# Side-chain changes in a minibinder against an HPr family protein

A leucine on one helix of the target, an HPr family phosphocarrier protein from Salipaludibacillus, sits among side chains from two helices of a 93-residue minibinder. All structures and outcomes here are computed predictions, not assay measurements.

Target: MKLSKDIQLNEPFNMSKVLKLVQLCSTFSSDIYIHKNMTAYNSKCVLGTANIIISMKENDHFFISADGSDAKEALDQVGAFFEKTGAESPVKV

Starting binder: GEEEEDDERRERRRRRFQRLFRRLARLIEELREEARGLDPEEARRIIQRIHREFDRIMFKAFAEGDEDAIVRKVSEFVDRMTALLRERKKAAQ

Here is the predicted structure of the unmutated complex.
């Protein structure tokens, strides 16, 4: 099953976060791709993922696709990774 | 103070990664174009090997947790790809 999800980047990635993203994507059996400017990048490959993600700026738009039996869970977790990673938890009561 | 200096260091490191990855992506694309003109099947194998080796190097450096080491390893990889491209261009003449 092939699914997709639109993403808006809320802050730039450093290299450590790029590698964590590749690790996360590699835990799913689905093929996961990052799509920007009519080009698809394999999210399970560091060079491809770093090439596109490290150059992105705050508020850049792209989408991710997942094709496989765990596609829904993959998009949910990868989408959440993009959405919440800008907040290193400010302490709030 | 110290927080502003730390932020400036992180931004300098991020910009350095951006420059290195842009250059690496250009070198890989040039290598793909050069190799495709000679033997497309061998070109695919070379590019696959480059990606696998890069991923291995990056995840090893990530496990060590030193971003300066990661920068050095990316720089070394760029140098290796530059030399490889030069050698392949000479052989094509």
């Amino acid at each position: 099953m092939k699914l997709s999800k639109d993403i808006q980047l809320n802050e730039p990635f450093n290299m450590s976060k790029v590698l964590k993203l590749v690790q996360l994507c590699s835990t799913f059996s689905s093929d996961i791709y990052i799509h920007k400017n009519m080009t698809a990048y394999n999210s399970k490959c560091v060079l491809g993922t770093a090439n596109i993600i490290i150059s992105m700026k705050e508020n850049d738009h792209f989408f991710i696709s997942a094709d496989g039996s765990d596609a829904k869970e993959a998009l949910d977790q990868v989408g959440a990774f993009f959405e919440k990673t800008g907040a290193e938890s400010p302490v709030k009561v | 103070g110290e927080e502003e200096e730390d932020d400036e260091r992180r931004e300098r490191r991020r910009r350095r990664f951006q420059r290195l990855f842009r250059r690496l992506a250009r070198l890989i694309e040039e290598l793909r174009e050069e190799a495709r003109g000679l033997d497309p099947e061998e070109a695919r194998r070379i590019i696959q090997r480059i990606h696998r080796e890069f991923d291995r190097i990056m995840f090893k450096a990530f496990a060590e947790g030193d971003e300066d080491a990661i920068v050095r390893k990316v720089s070394e990889f760029v140098d290796r790809m530059t030399a490889l491209l030069r050698e392949r261009k000479k052989a094509a003449q």

That leucine is target L47, part of a largely hydrophobic surface with M15, L19, V46, A50 and I54. Each trial changes the running best, initially the starting binder. Residues belong to the binder unless marked as the target's.

## The surface around target L47

Trial 1 makes D7->A/A25->E/A35->L. On helix 1, A25 grazes target N51, while D7 and A35 have no steady contact. The variant is expected to be a stronger binder and becomes the running best. E25 hydrogen-bonds to target N51, although Q18 stops packing against target I54. The new bond is a plausible cause, but no change is isolated.

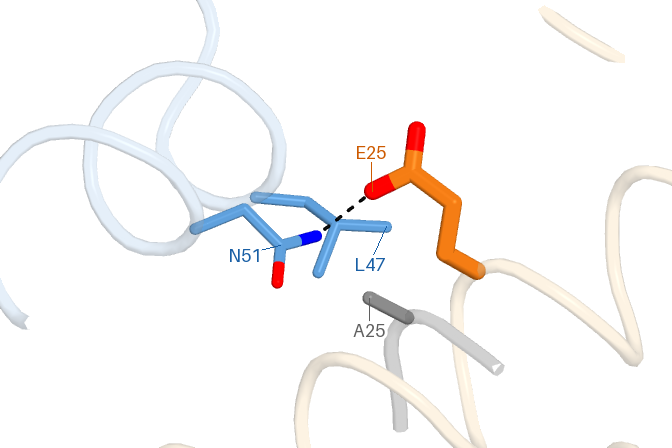
A25->E near target L47 and N51, with the old side chain gray, the new one orange and target residues blue. Each close-up shows one of several predicted models, with close polar atoms joined by dashes; the description keeps to bonds found in a majority of the models.

Trial 2 makes R14->Q/L24->A/D55->F. R14 hydrogen-bonds to the backbone of target I54 and M56, and L24 touches target L47. D55, on helix 2, contacts target C45 and V46 and bonds to the latter's backbone. A far weaker binder is expected, with no reliable placement on the target. Phenylalanine cannot replace aspartate's hydrogen bond and alanine offers less packing, but the causes are inseparable.

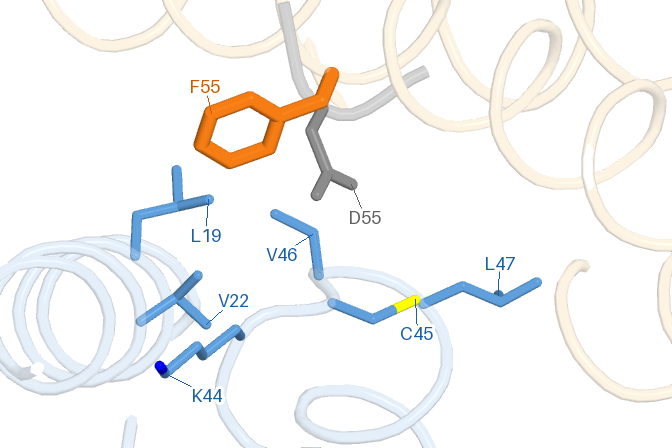
D55->F laid onto the earlier pose, with target K44, C45, V46 and L47.

Trial 3 makes D55->A/E67->M. Both acids accept backbone hydrogen bonds, D55 from target V46 and E67, on helix 3, from target M15 and S16. This design is expected to be a weaker binder. A55 merely touches target V46, M67 meets target V93, and F62 loses target K20. Giving up backbone bonds in two places is the likely cost.

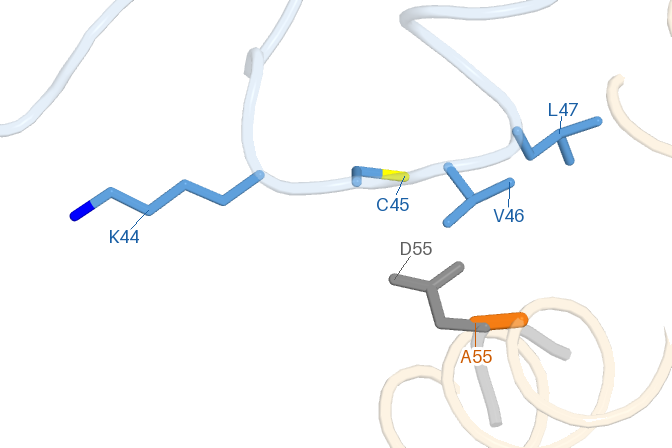
D55->A beside target K44, C45, V46 and L47.

Trial 4 makes H51->D on helix 2, where the histidine lies against target C45 and L47. The expectation is a much weaker binder. D51 keeps only target C45, though Q18 and I28 gain packing. A short, charged side chain probably covers the leucine poorly and is costly to bury.

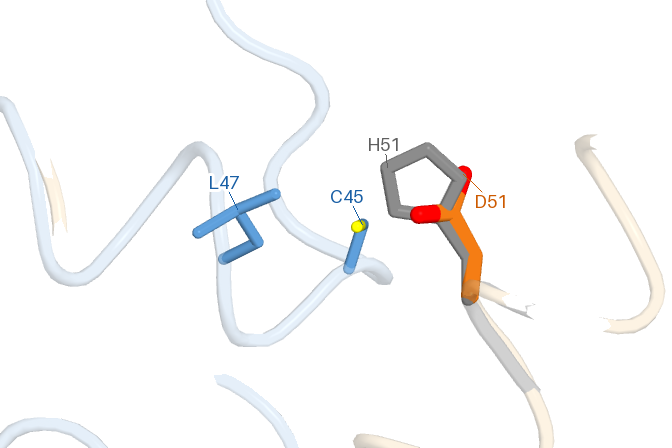
H51->D beside target C45 and L47.

Trial 5 makes R14->I/I28->V/M58->Y. R14 bonds to the target backbone, I28 brushes target L47, and M58 rests on target V46. The result is expected to be a far weaker binder, and its binding position is uncertain. Lost hydrogen bonding or crowding by the tyrosine could contribute.

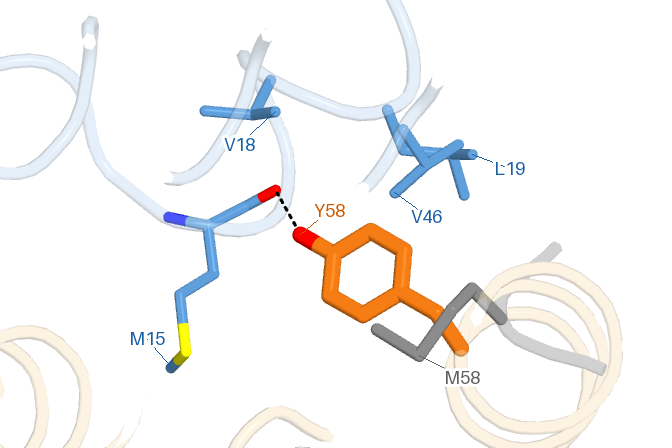
M58->Y near target M15, V18, L19 and V46.

Trial 6 makes F17->M/D55->A. F17, on helix 1, touches target M15, and D55 bonds to the backbone of target V46. A weaker binder is expected. M17 keeps its neighbour, and Q18 and M58 gain packing, but A55 cannot form the hydrogen bond. That loss, shared with trial 3, is the likelier explanation, though D55->A is never tested alone.

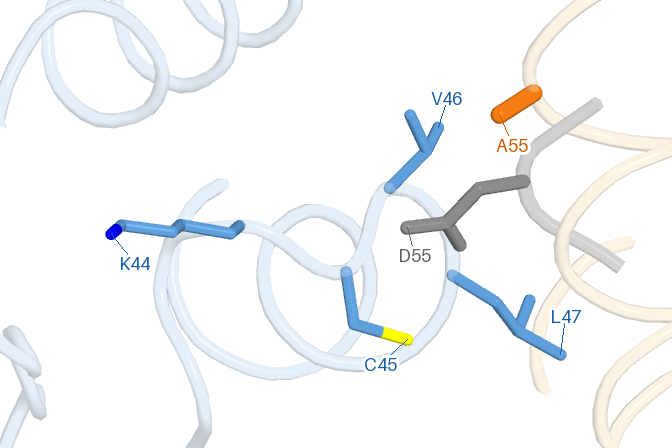
D55->A with target K44, C45, V46 and L47.

Trial 7 makes I28->H at a helix 1 position that only skims target L47. This variant is expected to be a much weaker binder. H28 skims the same leucine and Q18 gains target I54, so the contacts do not explain the drop. Histidine may disturb the binder's own packing.

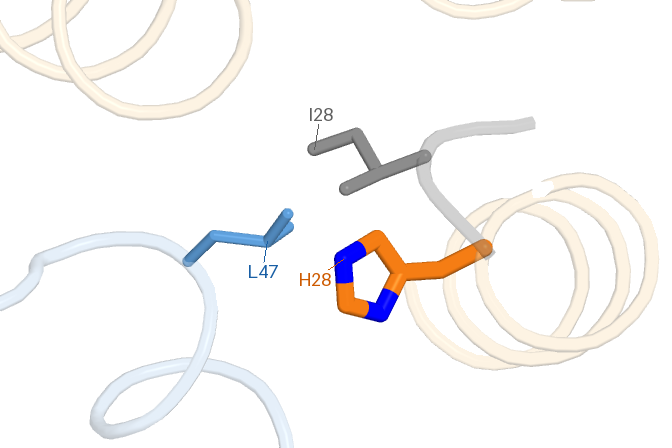
I28->H near target L47.

## The patch spanning target M15, L19 and A50

Trial 8 makes R14->V/F59->M. R14 bonds to the backbone of target I54 and M56, while F59, on helix 2, spans target L19, V22, Q23 and V46. Together they give what is expected to be a far weaker binder. V14 packs against target I54 without hydrogen bonding, and M59 misses target V46. Either arginine's polar reach or the ring's breadth may be what is missing.

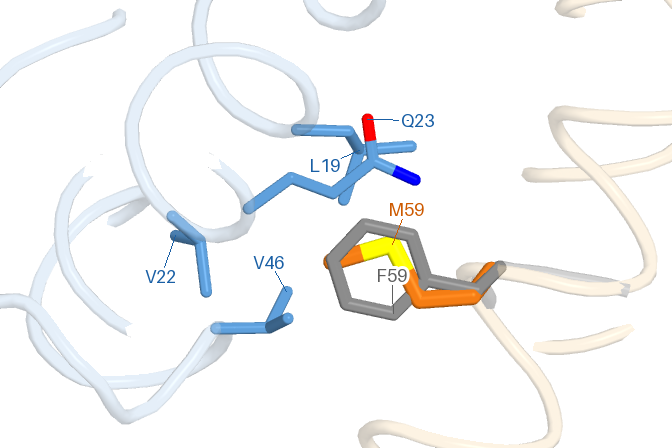
F59->M with target L19, V22, Q23 and V46.

Trial 9 makes F21->Y/F54->A/F62->V. F21, on helix 1, covers target M15, L47 and A50. On helix 2, F54 meets target V46 and L47, and F62 meets target S16, L19 and K20. The design is expected to be a far weaker binder and has no dependable docked position. Removing two rings and adding a hydroxyl to another probably erodes the hydrophobic contact.

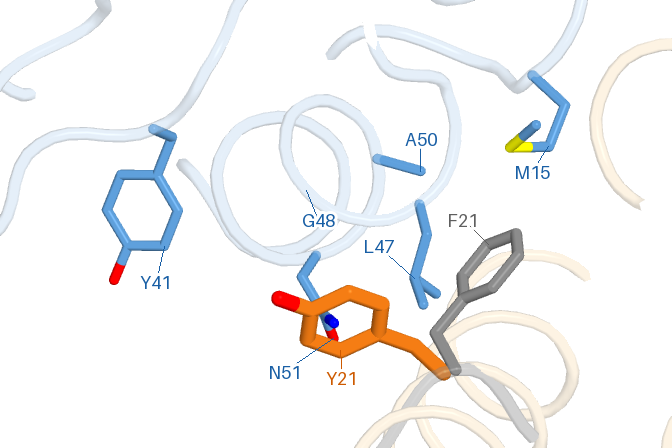
F21->Y laid onto the earlier pose, with target M15, L47, A50 and N51.

Trial 10 makes R14->A/F21->E/F62->M, replacing the backbone-bonding arginine and the rings over target L47 and L19. Again a much weaker binder is expected, with no trustworthy pose. A charge facing hydrophobic target residues is a plausible cause, but the other changes may share responsibility.

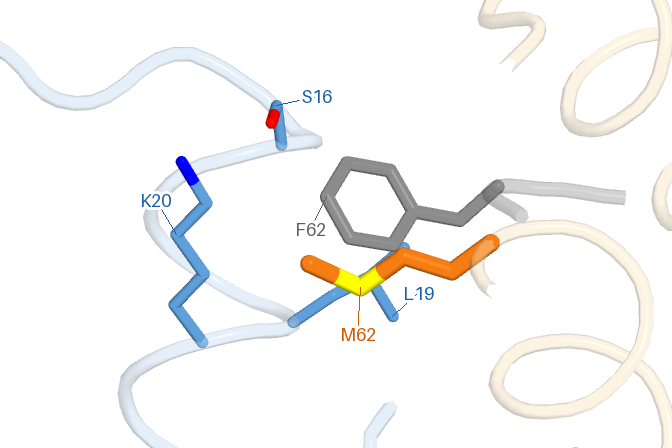
F62->M beside target S16, L19 and K20.

Trial 11 makes F21->I, replacing the ring against target M15, L47 and A50. The variant is expected to be a stronger binder and takes over as the running best. I21 contacts target L47, A50 and N51. F17 now also reaches target A50 and I54, and Q18 packs against target I54. A smaller hydrophobic side chain may let helix 1 sit more snugly.

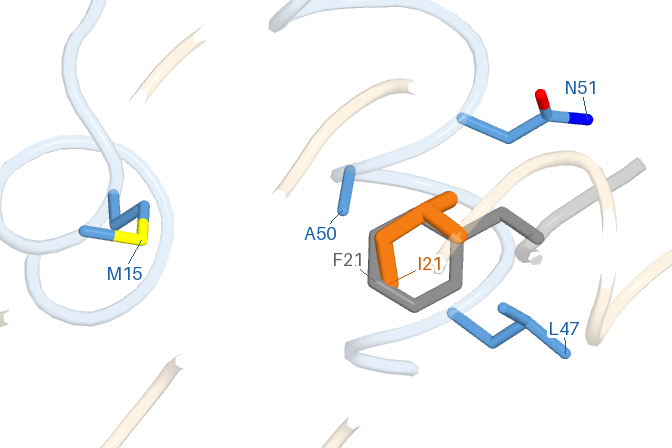
F21->I with target M15, L47, A50 and N51.

## The region from target C45 to I54

Trial 12 makes H51->D/D55->A. H51 touches target C45 and L47, and D55 bonds to the backbone of target V46. A far weaker binder is expected, and the complex has no reliable arrangement. This agrees with trial 4 and suggests that an aspartate one turn away cannot substitute for D55.

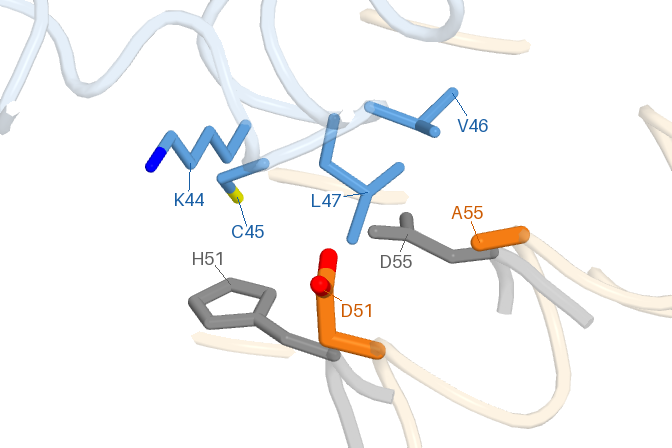
H51->D/D55->A near target K44, C45, V46 and L47.

Trial 13 makes F17->P/F54->I. F17 lies against target M15, A50 and I54, and F54 against target V46 and L47. The pair is expected to yield a weaker binder. P17 retains target M15 and I54, but the isoleucine at binder position 54 makes no steady contact. R14 loses target I54, and H51 loses target L47. Proline may distort helix 1, and isoleucine may lack the ring's reach.

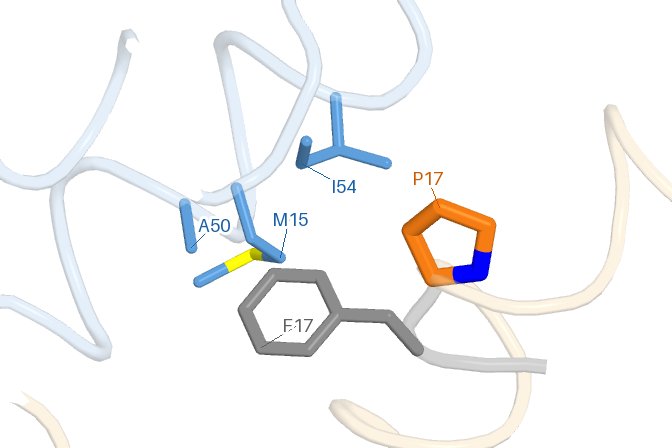
F17->P with target M15, A50 and I54.

Trial 14 makes F17->Y/F54->S/D55->G, changing the same two rings and the aspartate bonded to target V46. This is expected to be a much weaker binder, with its placement unresolved. Serine and glycine probably leave target V46 and L47 poorly covered, and tyrosine's own effect is unknown.

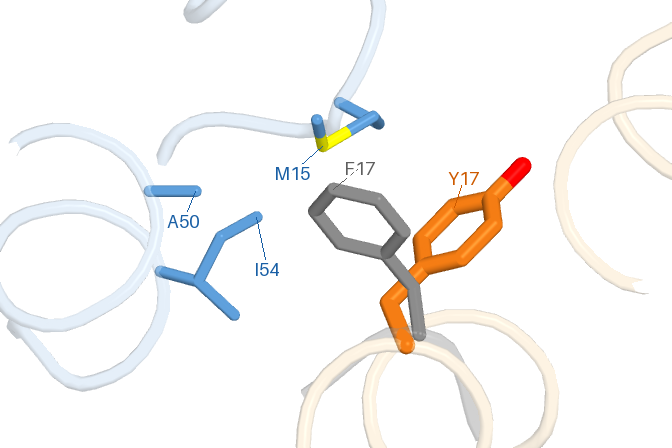
F17->Y with target M15, A50 and I54.

Trial 15 makes R13->K/F17->I on helix 1. Both old residues touch target M15, and F17 also meets target A50 and I54. A stronger binder is expected, and both changes enter the running best. K13 has no steady contact, and I17 touches only target M15. Q18 gains a backbone bond to target I54, R14 shifts its packing from target I54 to P12, M58 gains target L19, and V71 loses target M15. The helices may seat better, but neither change can be credited alone.

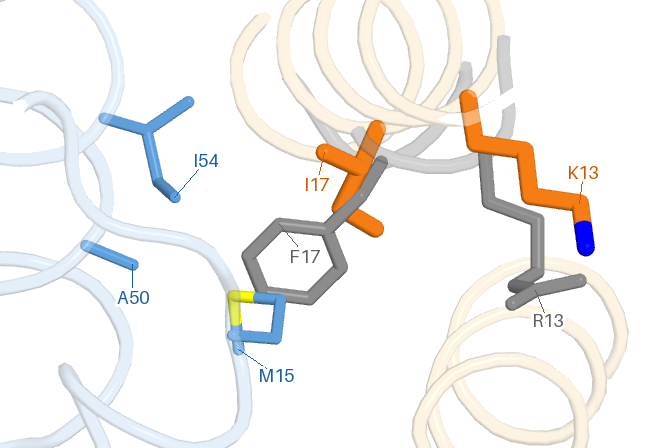
R13->K/F17->I near target M15, A50 and I54.

Trial 16 makes I21->D, where isoleucine now contacts target M15, L47, A50 and N51. The variant is expected to be a far weaker binder, with no well-defined pose. Burying a carboxylate against this mostly nonpolar patch is probably costly, consistent with the glutamate variant of trial 10.

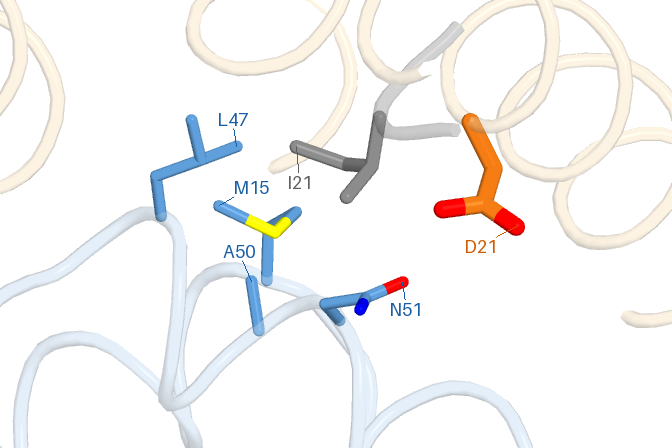
I21->D laid onto the earlier pose, with target M15, L47, A50 and N51.

## The whole interface

The best design comes from trial 15 and carries D7->A/R13->K/F17->I/F21->I/A25->E/A35->L. It is expected to be a far stronger binder than the start, and its interface is predicted with confidence.

Final binder: GEEEEDAERRERKRRRIQRLIRRLERLIEELREELRGLDPEEARRIIQRIHREFDRIMFKAFAEGDEDAIVRKVSEFVDRMTALLRERKKAAQ

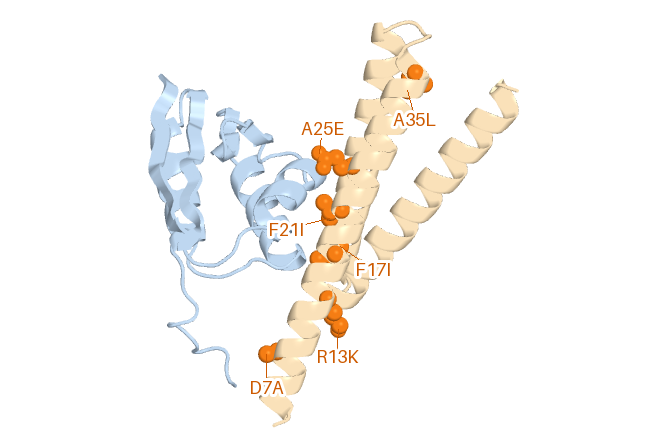
The final complex, with the target pale blue, the binder pale orange and side chains that differ from the start as orange spheres.

The predictions favor hydrophobic cover over target M15, L19, V46, L47 and A50. On helix 1, that means isoleucine rather than phenylalanine at 21, alongside I17 and L24. On helix 2, the favored designs keep H51, M58 and the rings of F54, F59 and F62, while I70 on helix 3 adds packing against target M15, S16 and L19.

Around this core, they favor hydrogen-bonding side chains: R14 and Q18 for the backbone of target I54, D55 for that of target V46, E67 for that of target M15 and S16, and E25 for target N51.

The clearest changes to avoid, each tested alone, are aspartate at 21 or 51 and histidine at 28. The predictions also disfavor replacing R14, D55, E67 or the helix 2 rings, although that evidence comes only from combined changes.